Mutations of an antibody Fv against a HigA family antidote protein

The target is a bacterial addiction module antidote protein of the HigA family: MRRKKGRAVWEWNIHPGEILQEEFLKPLGISVYELAKQIHLIRSRVNDIVRGRRAITADTALRLAKFFGTTPAFWMNLQTTYELREANNNSAAELENIQPIQIHVRKTHVAAH

The starting Fv is: VH: QVQLQESGPGLVKPSETLSLTCTVSGFSLSRYAWHWVRQAPGKGLEWLGVIDADGTPFYNTPFTSRLTISVDTSKNQFSLKLSSVTAADTAVYYCARMFFAVLDHWGQGTLVTVSS VL: EIVLTQSPDFQSVTPKEKVTITCRASQSVFIFLHWYQQKPDQSPKLLIKHAKFRHSGIPSRFSGSGSGTDFTLTINSLEAEDAATYYCQQTDDLLFTFGQGTKLEIK

Co-folded model of the target and the binder:
């Protein structure tokens, strides 16, 4: 994961692994090794998530939700928010060059169905 | 133990530049982002801006033309300069550390009065 | 700019009561909403991070809830030392903003 040049993005944009580490593992005294064992994932995969090097997939979100008693959406929303902010920071100038589609607003007739 | 301490003149004349320094002990500036927040007497908190470890600042919109935040890693200090001050800039000024997107350590604050 | 509106602005409360303070965001901030306590003549102090997680050393009578636009700080069984002004803050957008504050006084 790389910072955009000259921006304070990383301290503000929270990777889901940081939430996992700071709000779940540390307060509960659970190591990466113990978590990996309990959710049946390879230790290095869990470590990469915690260090911000690997995304939380839907499969991982389901396992974390089961173990910690969250919803799977909690983890997926964290990941989605992180990815959108990251992509926007990396592509802001290119995105400005995309023109919105012009949608003609239909008059009061509604097609039946 | 992380400690932040604001320092600078407590009285600044209108139209001049308000200048403050935050001295950090206990941790290196290079590991975190650093904020300035102010509070006018009897009012709420107003976020001014942030500087990250590599010296890149980001300012609240009303202050973009007047505010400069900078860092001196060799002295473990970061600073605020606010130009063209008026009485509306009278406030207690706080420096703060950001970790994990929250301001988990704050300085004690220093009152700056803008008066002729 | 994300505007945070707190309610109430002021509340006079009796010790041991349950106190609820709300913060409404002008757009979704997901869980990136935090609560600070500021006692008279003191610096703000972090209470709750990311909507519901107590900061280290914060008493269990403090709790936070919410996601999206509507957030609540609850103090169960208020103590006299909890007389303070409480602020919410969002960090969903890089232009960080604070709510206007809620002042609690003890009767």
């Amino acid at each position: 994961m790389r910072r955009k040049k000259g921006r304070a993005v990383w301290e503000w944009n929270i990777h889901p692994g940081e939430i996992l580490q700071e709000e779940f593992l540390k307060p509960l005294g659970i190591s990466v090794y113990e978590l990996a064992k309990q959710i049946h994932l390879i230790r290095s995969r869990v470590n990469d998530i915690v260090r911000g090097r690997r995304a939380i997939t839907a499969d991982t979100a389901l396992r974390l939700a089961k173990f910690f008693g969250t919803t799977p959406a909690f983890w997926m929303n964290l990941q989605t928010t992180y990815e959108l902010r990251e992509a926007n920071n990396n592509s802001a100038a290119e995105l400005e060059n995309i023109q919105p589609i012009q949608i003609h607003v239909r008059k009061t007739h509604v097609a039946a169905h | 133990q992380v400690q932040l301490q604001e320092s600078g003149p407590g009285l600044v004349k209108p139209s001049e530049t308000l200048s403050l320094t935050c001295t950090v002990s206990g941790f290196s500036l290079s590991r975190y982002a650093w904020h300035w927040v102010r509070q006018a007497p009897g009012k709420g908190l107003e976020w001014l801006g942030v500087i990250d470890a590599d010296g890149t600042p980001f300012y609240n919109t009303p202050f973009t033309s007047r505010l400069t935040i900078s860092v001196d890693t060799s002295k473990n200090q970061f600073s605020l300069k606010l130009s063209s001050v008026t009485a509306a800039d009278t406030a207690v000024y706080y420096c703060a550390r950001m970790f994990f997107a929250v301001l988990d350590h704050w300085g004690q604050g220093t009152l700056v009065t803008v008066s002729s | 700019e994300i505007v945070l509106t707190q309610s109430p602005d002021f509340q006079s409360v009796t010790p041991k009561e349950k106190v609820t303070i709300t913060c409404r965001a002008s757009q979704s901030v997901f869980i990136f909403l935090h609560w600070y306590q500021q006692k008279p003549d003191q610096s703000p102090k972090l209470l709750i991070k990311h909507a519901k997680f107590r900061h280290s050393g914060i008493p269990s009578r403090f709790s936070g809830s919410g996601s999206g636009t509507d957030f609540t700080l609850t103090i169960n069984s208020l103590e006299a030392e909890d007389a303070a002004t409480y602020y919410c803050q969002q960090t969903d957008d890089l232009l960080f903003t604070f709510g206007q504050g809620t002042k609690l006084e003890i009767k």

Binder residues are prefixed VH or VL and numbered sequentially along each chain; unprefixed residues are the target's. All structures and binding effects are computed, not measured, and may be mistaken.

The site comprises a loop carrying A8, W12 and I14, a helical stretch from E18 to F24, and another from F74 to R85. Initially, VL L94 and VL F96 rest against W12, VL K49 forms a salt bridge with E23, and phenylalanines from both chains lie along the helices.

1. The candidate VH P57S/F100I is made from the starting Fv, the initial baseline. VH P57 in CDR-H2 has no stable contact, while VH F100 in CDR-H3 touches I14, E18, I19, E22 and E23. Predicted affinity is higher than the baseline's. VH S57 grazes K4, and VH I100 keeps E18 and E22. A freer backbone or a smaller hydrophobe may help, but their effects cannot be separated. Both mutations enter the baseline.

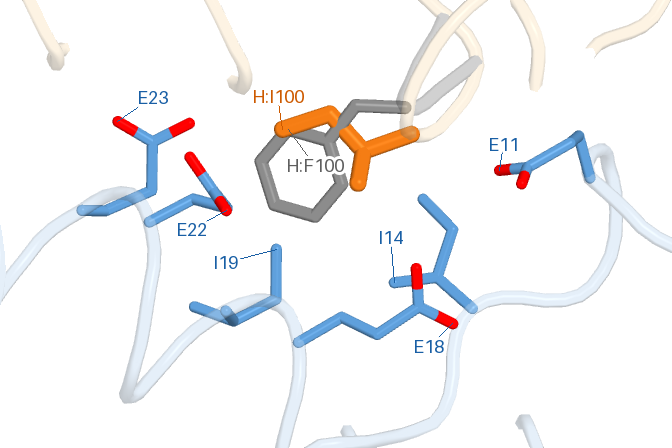
VH F100I is shown with the old side chain gray, the new one orange, and target residues including I14, E18 and E22 blue. Dashes in these pictures mark polar contacts in a single prediction; the description keeps to bonds found in a majority of the models.

2. VL L94N replaces a CDR-L3 leucine lying against W12. The mutation is expected to leave the Fv about as potent a binder as the baseline, which is retained. In a shifted pose, asparagine still meets W12 and hydrogen bonds to the V9 backbone, perhaps offsetting the loss of hydrophobic surface.

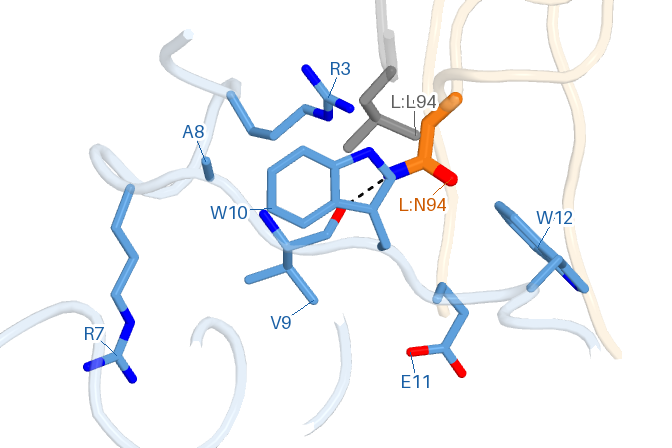
VL L94N is shown with V9, W10, E11 and W12.

3. VL T91N alters a CDR-L3 residue that makes a backbone hydrogen bond to W12. Modelled binding drops sharply. The pose moves, the bond disappears, and asparagine only brushes R85. Since asparagine has the same backbone atoms, threonine's branched side chain may matter through the shape of the loop.

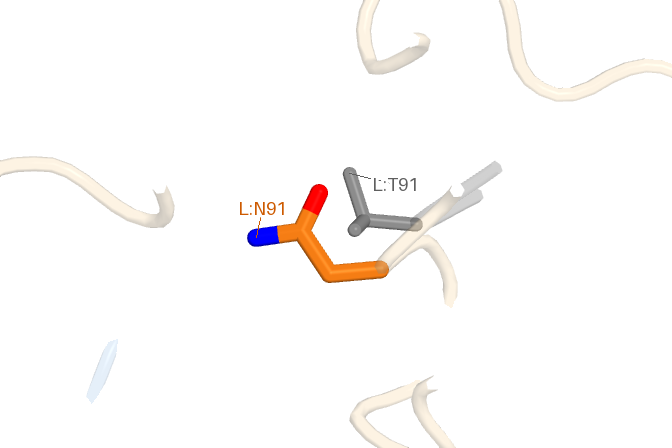
VL T91N is shown with no target residue near enough to draw.

4. VH D54W/VL F96S changes a CDR-H2 aspartate without lasting contact and a CDR-L3 ring against W12. The candidate's computed affinity is far below the baseline's. Neither new residue engages the target steadily, and the pose shifts. Losing aromatic packing on W12 is a plausible cause, although the added tryptophan may contribute.

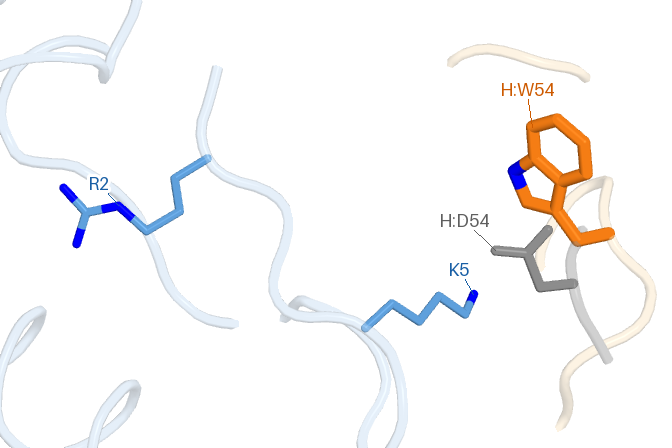
VH D54W is shown with R2 and K5.

5. VH F58Y/VL F53N alters a CDR-H2 phenylalanine with no stable contact and a CDR-L2 phenylalanine covering E23, F24 and F74. The pair is predicted to make the Fv a much weaker binder. No reliable pose emerges, so new contacts cannot be assigned. A small amide may be a poor match for the two target rings, but neither mutation is isolated.

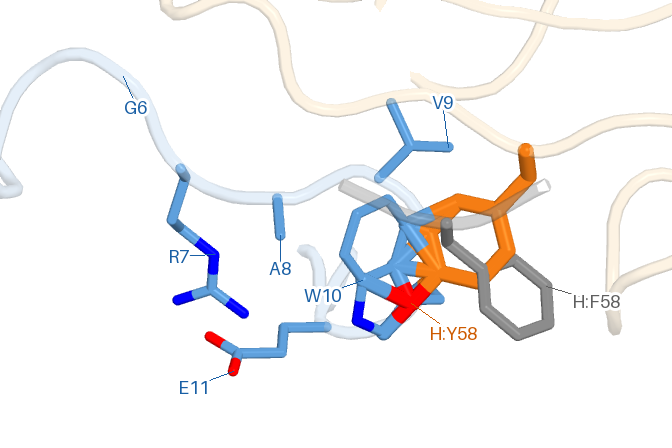
VH F58Y is shown with the target loop from G6 to E11.

6. VH F99E replaces a CDR-H3 ring resting on E22. Modelled binding holds roughly steady, and the baseline stands. The new glutamate lies near the like-charged E22, while a shifted pose brings VH V50, VH T56 and VH M98 onto W10. That packing may compensate for the repulsion.

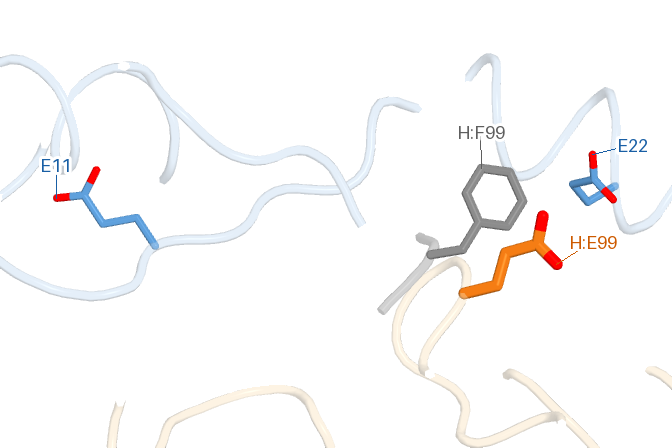
VH F99E is shown with E11 and E22.

7. VL F30K substitutes lysine for a CDR-L1 ring lying across N77 and L78. Affinity is predicted to be much lower than the baseline's. Lysine meets T81 instead, and VL L94 leaves W12 as the pose changes. A flexible, charged chain probably cannot cover this helical surface as a flat ring does.

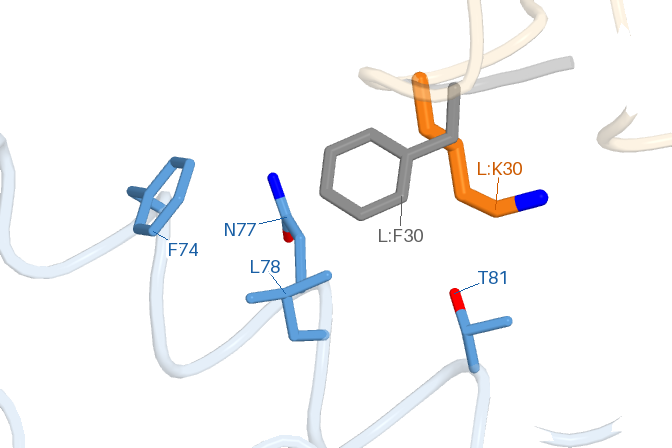
VL F30K is shown with F74, N77, L78 and T81.

8. VH D54Q/S57Q places two glutamines in CDR-H2, where the aspartate has no steady partner and the serine grazes K4. The Fv is expected to bind about as strongly as before, and neither mutation is kept. The pose shifts, but neither glutamine holds a contact, suggesting that both remain largely in solvent.

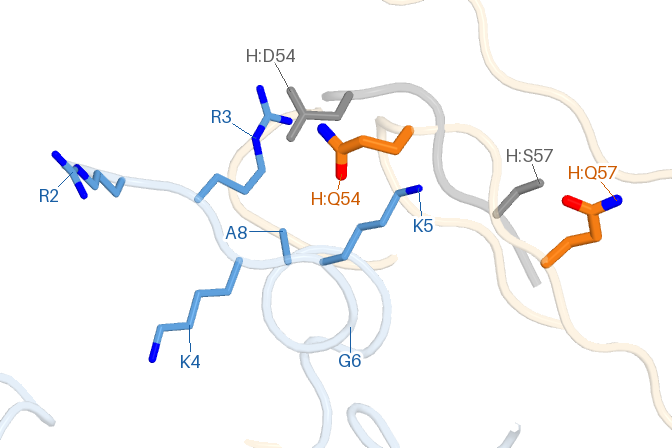
VH D54Q/S57Q is shown with R2 through G6 and A8.

9. VL F30Y/D92K changes the ring on N77 and L78 and a CDR-L3 aspartate that holds R85 by a salt bridge and a backbone hydrogen bond. Computed binding falls steeply. In an altered pose, tyrosine keeps the packing and hydrogen bonds to the F74 backbone; lysine keeps the backbone bond but loses the bridge. Positive charge beside R85 is the likelier liability, though it is not tested alone.

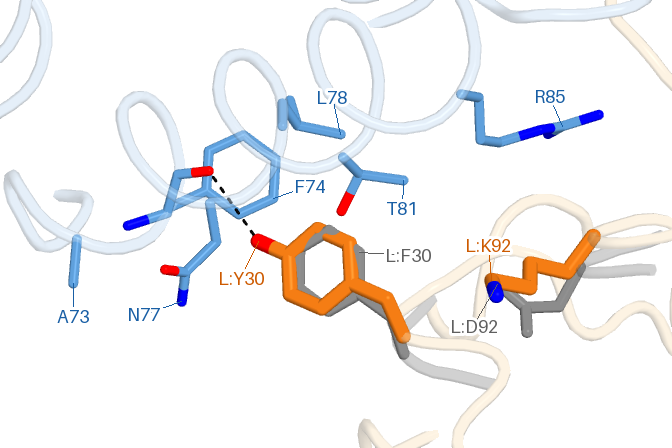
VL F30Y/D92K is shown with F74, N77, L78 and R85.

10. VL I31F enlarges a CDR-L1 side chain that touches F74. This candidate's predicted affinity lies far beneath the baseline's. The complex cannot be placed with confidence, so contacts offer no explanation. The ring may be too bulky for the space isoleucine fills.

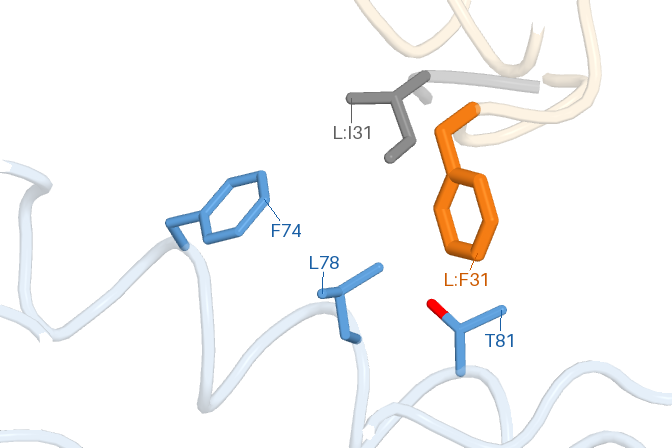
VL I31F is shown with F74, L78 and T81.

11. VH G55Q/VL F53N changes a CDR-H2 glycine lacking stable contact and, again, the ring on E23, F24 and F74. The mutations are expected to weaken binding greatly. No dependable pose results. VL F53N is shared with candidate 5, which strengthens the suspicion against it without clearing either partner mutation.

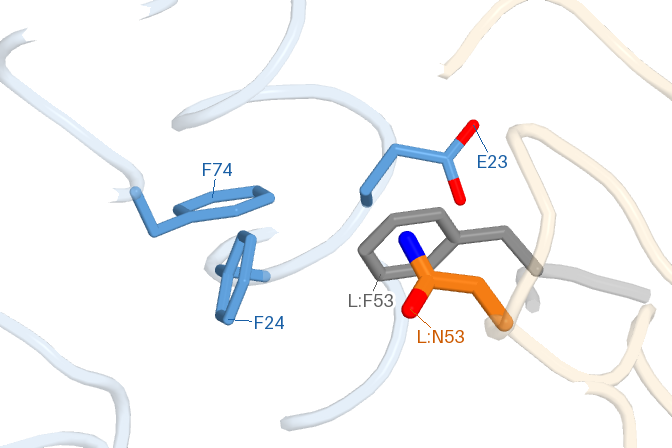
VL F53N is shown with E23, F24 and F74.

12. VH D52G removes a CDR-H2 side chain that touches A8 in the starting Fv but has no steady contact in the baseline. Modelled binding is essentially unchanged, and the aspartate stays. Glycine only skims A8, so the side chain seems to contribute little in this background.

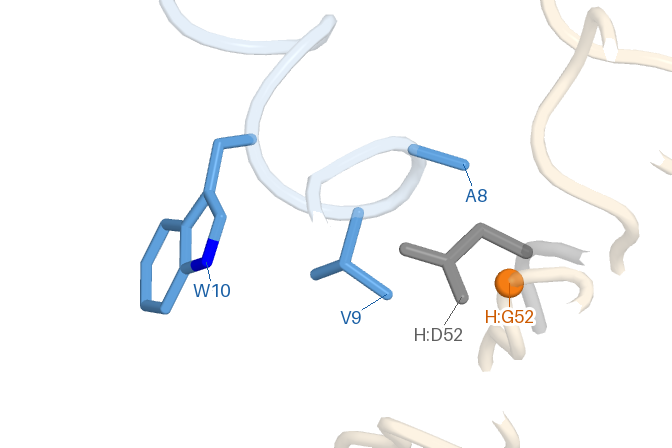
VH D52G is shown with A8, V9 and W10.

13. VL F53I puts an aliphatic residue in place of the ring on E23, F24 and F74. Computed affinity is lower than the baseline's. The pose shifts, and isoleucine retains only E23; a new salt bridge from VH R31 to E22 apparently does not make up the difference. Hydrophobicity alone seems insufficient without the reach to F24 and F74.

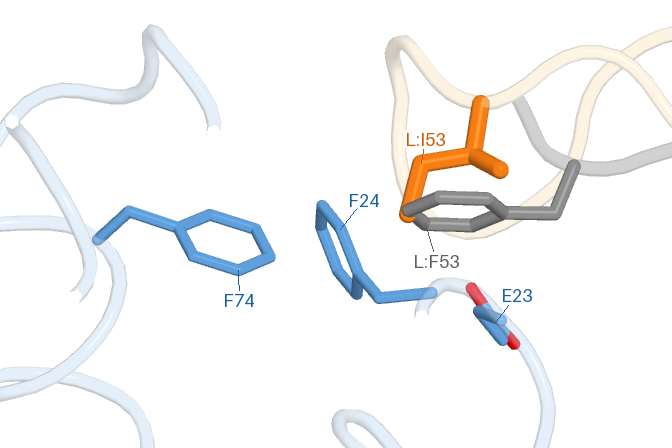
VL F53I is shown with E23, F24 and F74.

14. VH T56L replaces a CDR-H2 threonine in glancing contact with K4 and A8. The mutation is predicted to make the Fv a stronger binder. Leucine lies against A8, V9 and W10 in a shifted pose, where VH V50 and VH M98 also meet W10 and VH S57 forms a backbone-to-backbone hydrogen bond with it. The larger nonpolar side chain probably helps seat the target loop, outweighing losses that include the bond from VL T91 to W12. VH T56L joins the baseline.

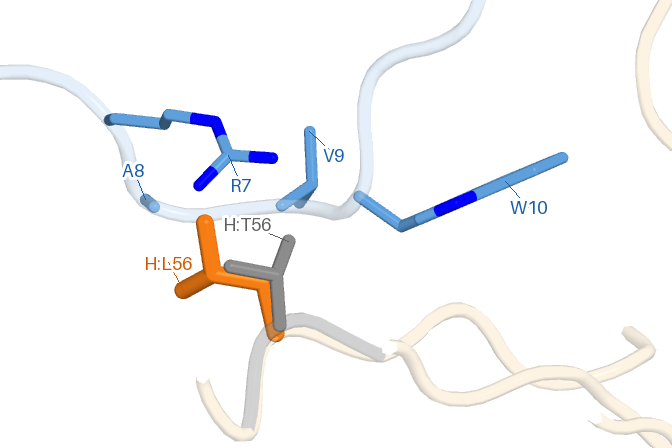
VH T56L is shown with R7, A8, V9 and W10, the old binder being superposed on the new pose.

15. VH S57T adds a methyl group to the serine whose backbone pairs with W10. Modelled binding drops, and serine is kept. Threonine loses the hydrogen bond and holds no steady contact, although VL D92 regains its salt bridge with R85. Branching close to the backbone may disfavor the conformation that pairing requires.

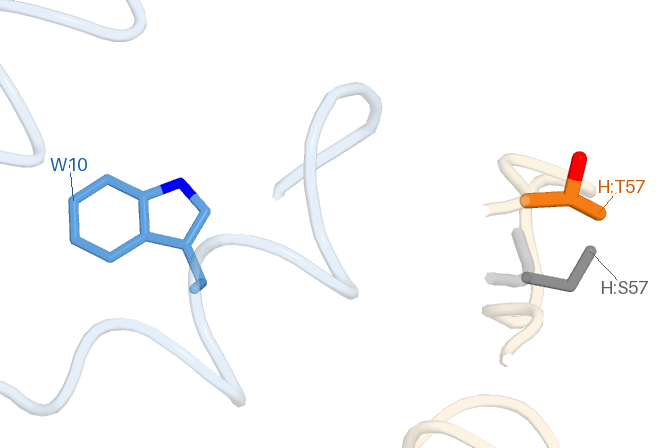
VH S57T is shown with W10.

The best design overall is candidate 14, VH T56L/P57S/F100I with VL unchanged. Its interface is confidently modelled, and it is predicted to bind far better than the starting Fv.

Its sequence is: VH: QVQLQESGPGLVKPSETLSLTCTVSGFSLSRYAWHWVRQAPGKGLEWLGVIDADGLSFYNTPFTSRLTISVDTSKNQFSLKLSSVTAADTAVYYCARMFIAVLDHWGQGTLVTVSS VL: EIVLTQSPDFQSVTPKEKVTITCRASQSVFIFLHWYQQKPDQSPKLLIKHAKFRHSGIPSRFSGSGSGTDFTLTINSLEAEDAATYYCQQTDDLLFTFGQGTKLEIK

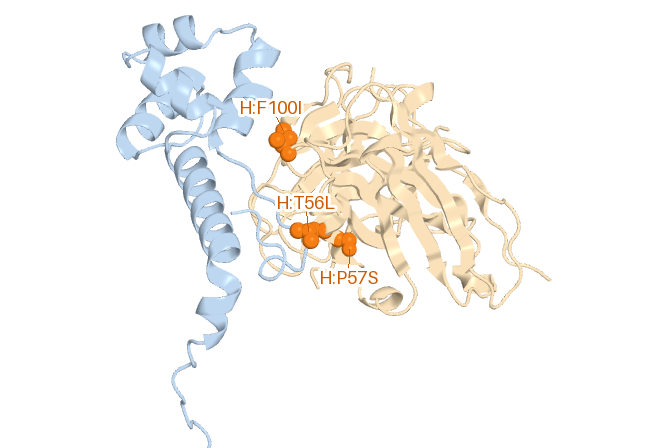
The whole final complex is shown with the target pale blue, the binder pale orange, and side chains that differ from the start as orange spheres.

On the target loop, the predictions favor nonpolar packing around the two tryptophans. Leucine at VH 56 covers A8 to W10, VH V50 and VH M98 add to the W10 contact, and VL L94 and VL F96 meet both W10 and W12. Serine at VH 57 suits backbone pairing with W10. Threonine is preferred to asparagine at VL 91, even though its hydrogen bond appears dispensable.

On the helices, they favor rings at VL 30, against N77 and L78, and at VL 53, against F24 and F74, with the more compact isoleucine at VL 31. The best design also sets VH I100 against E18 and E22, VL K49 against E23, and an aspartate at VL 92 beside R85.

The predictions argue against lysine at VL 30, phenylalanine at VL 31, loss of the VL 53 ring and threonine at VH 57. Serine at VL 96 and positive charge at VL 92 are also suspect, on the evidence of paired mutations only. VH 52, VH 99 and VL 94 appear more tolerant, though each is tested with just one substitution, before VH T56L is present.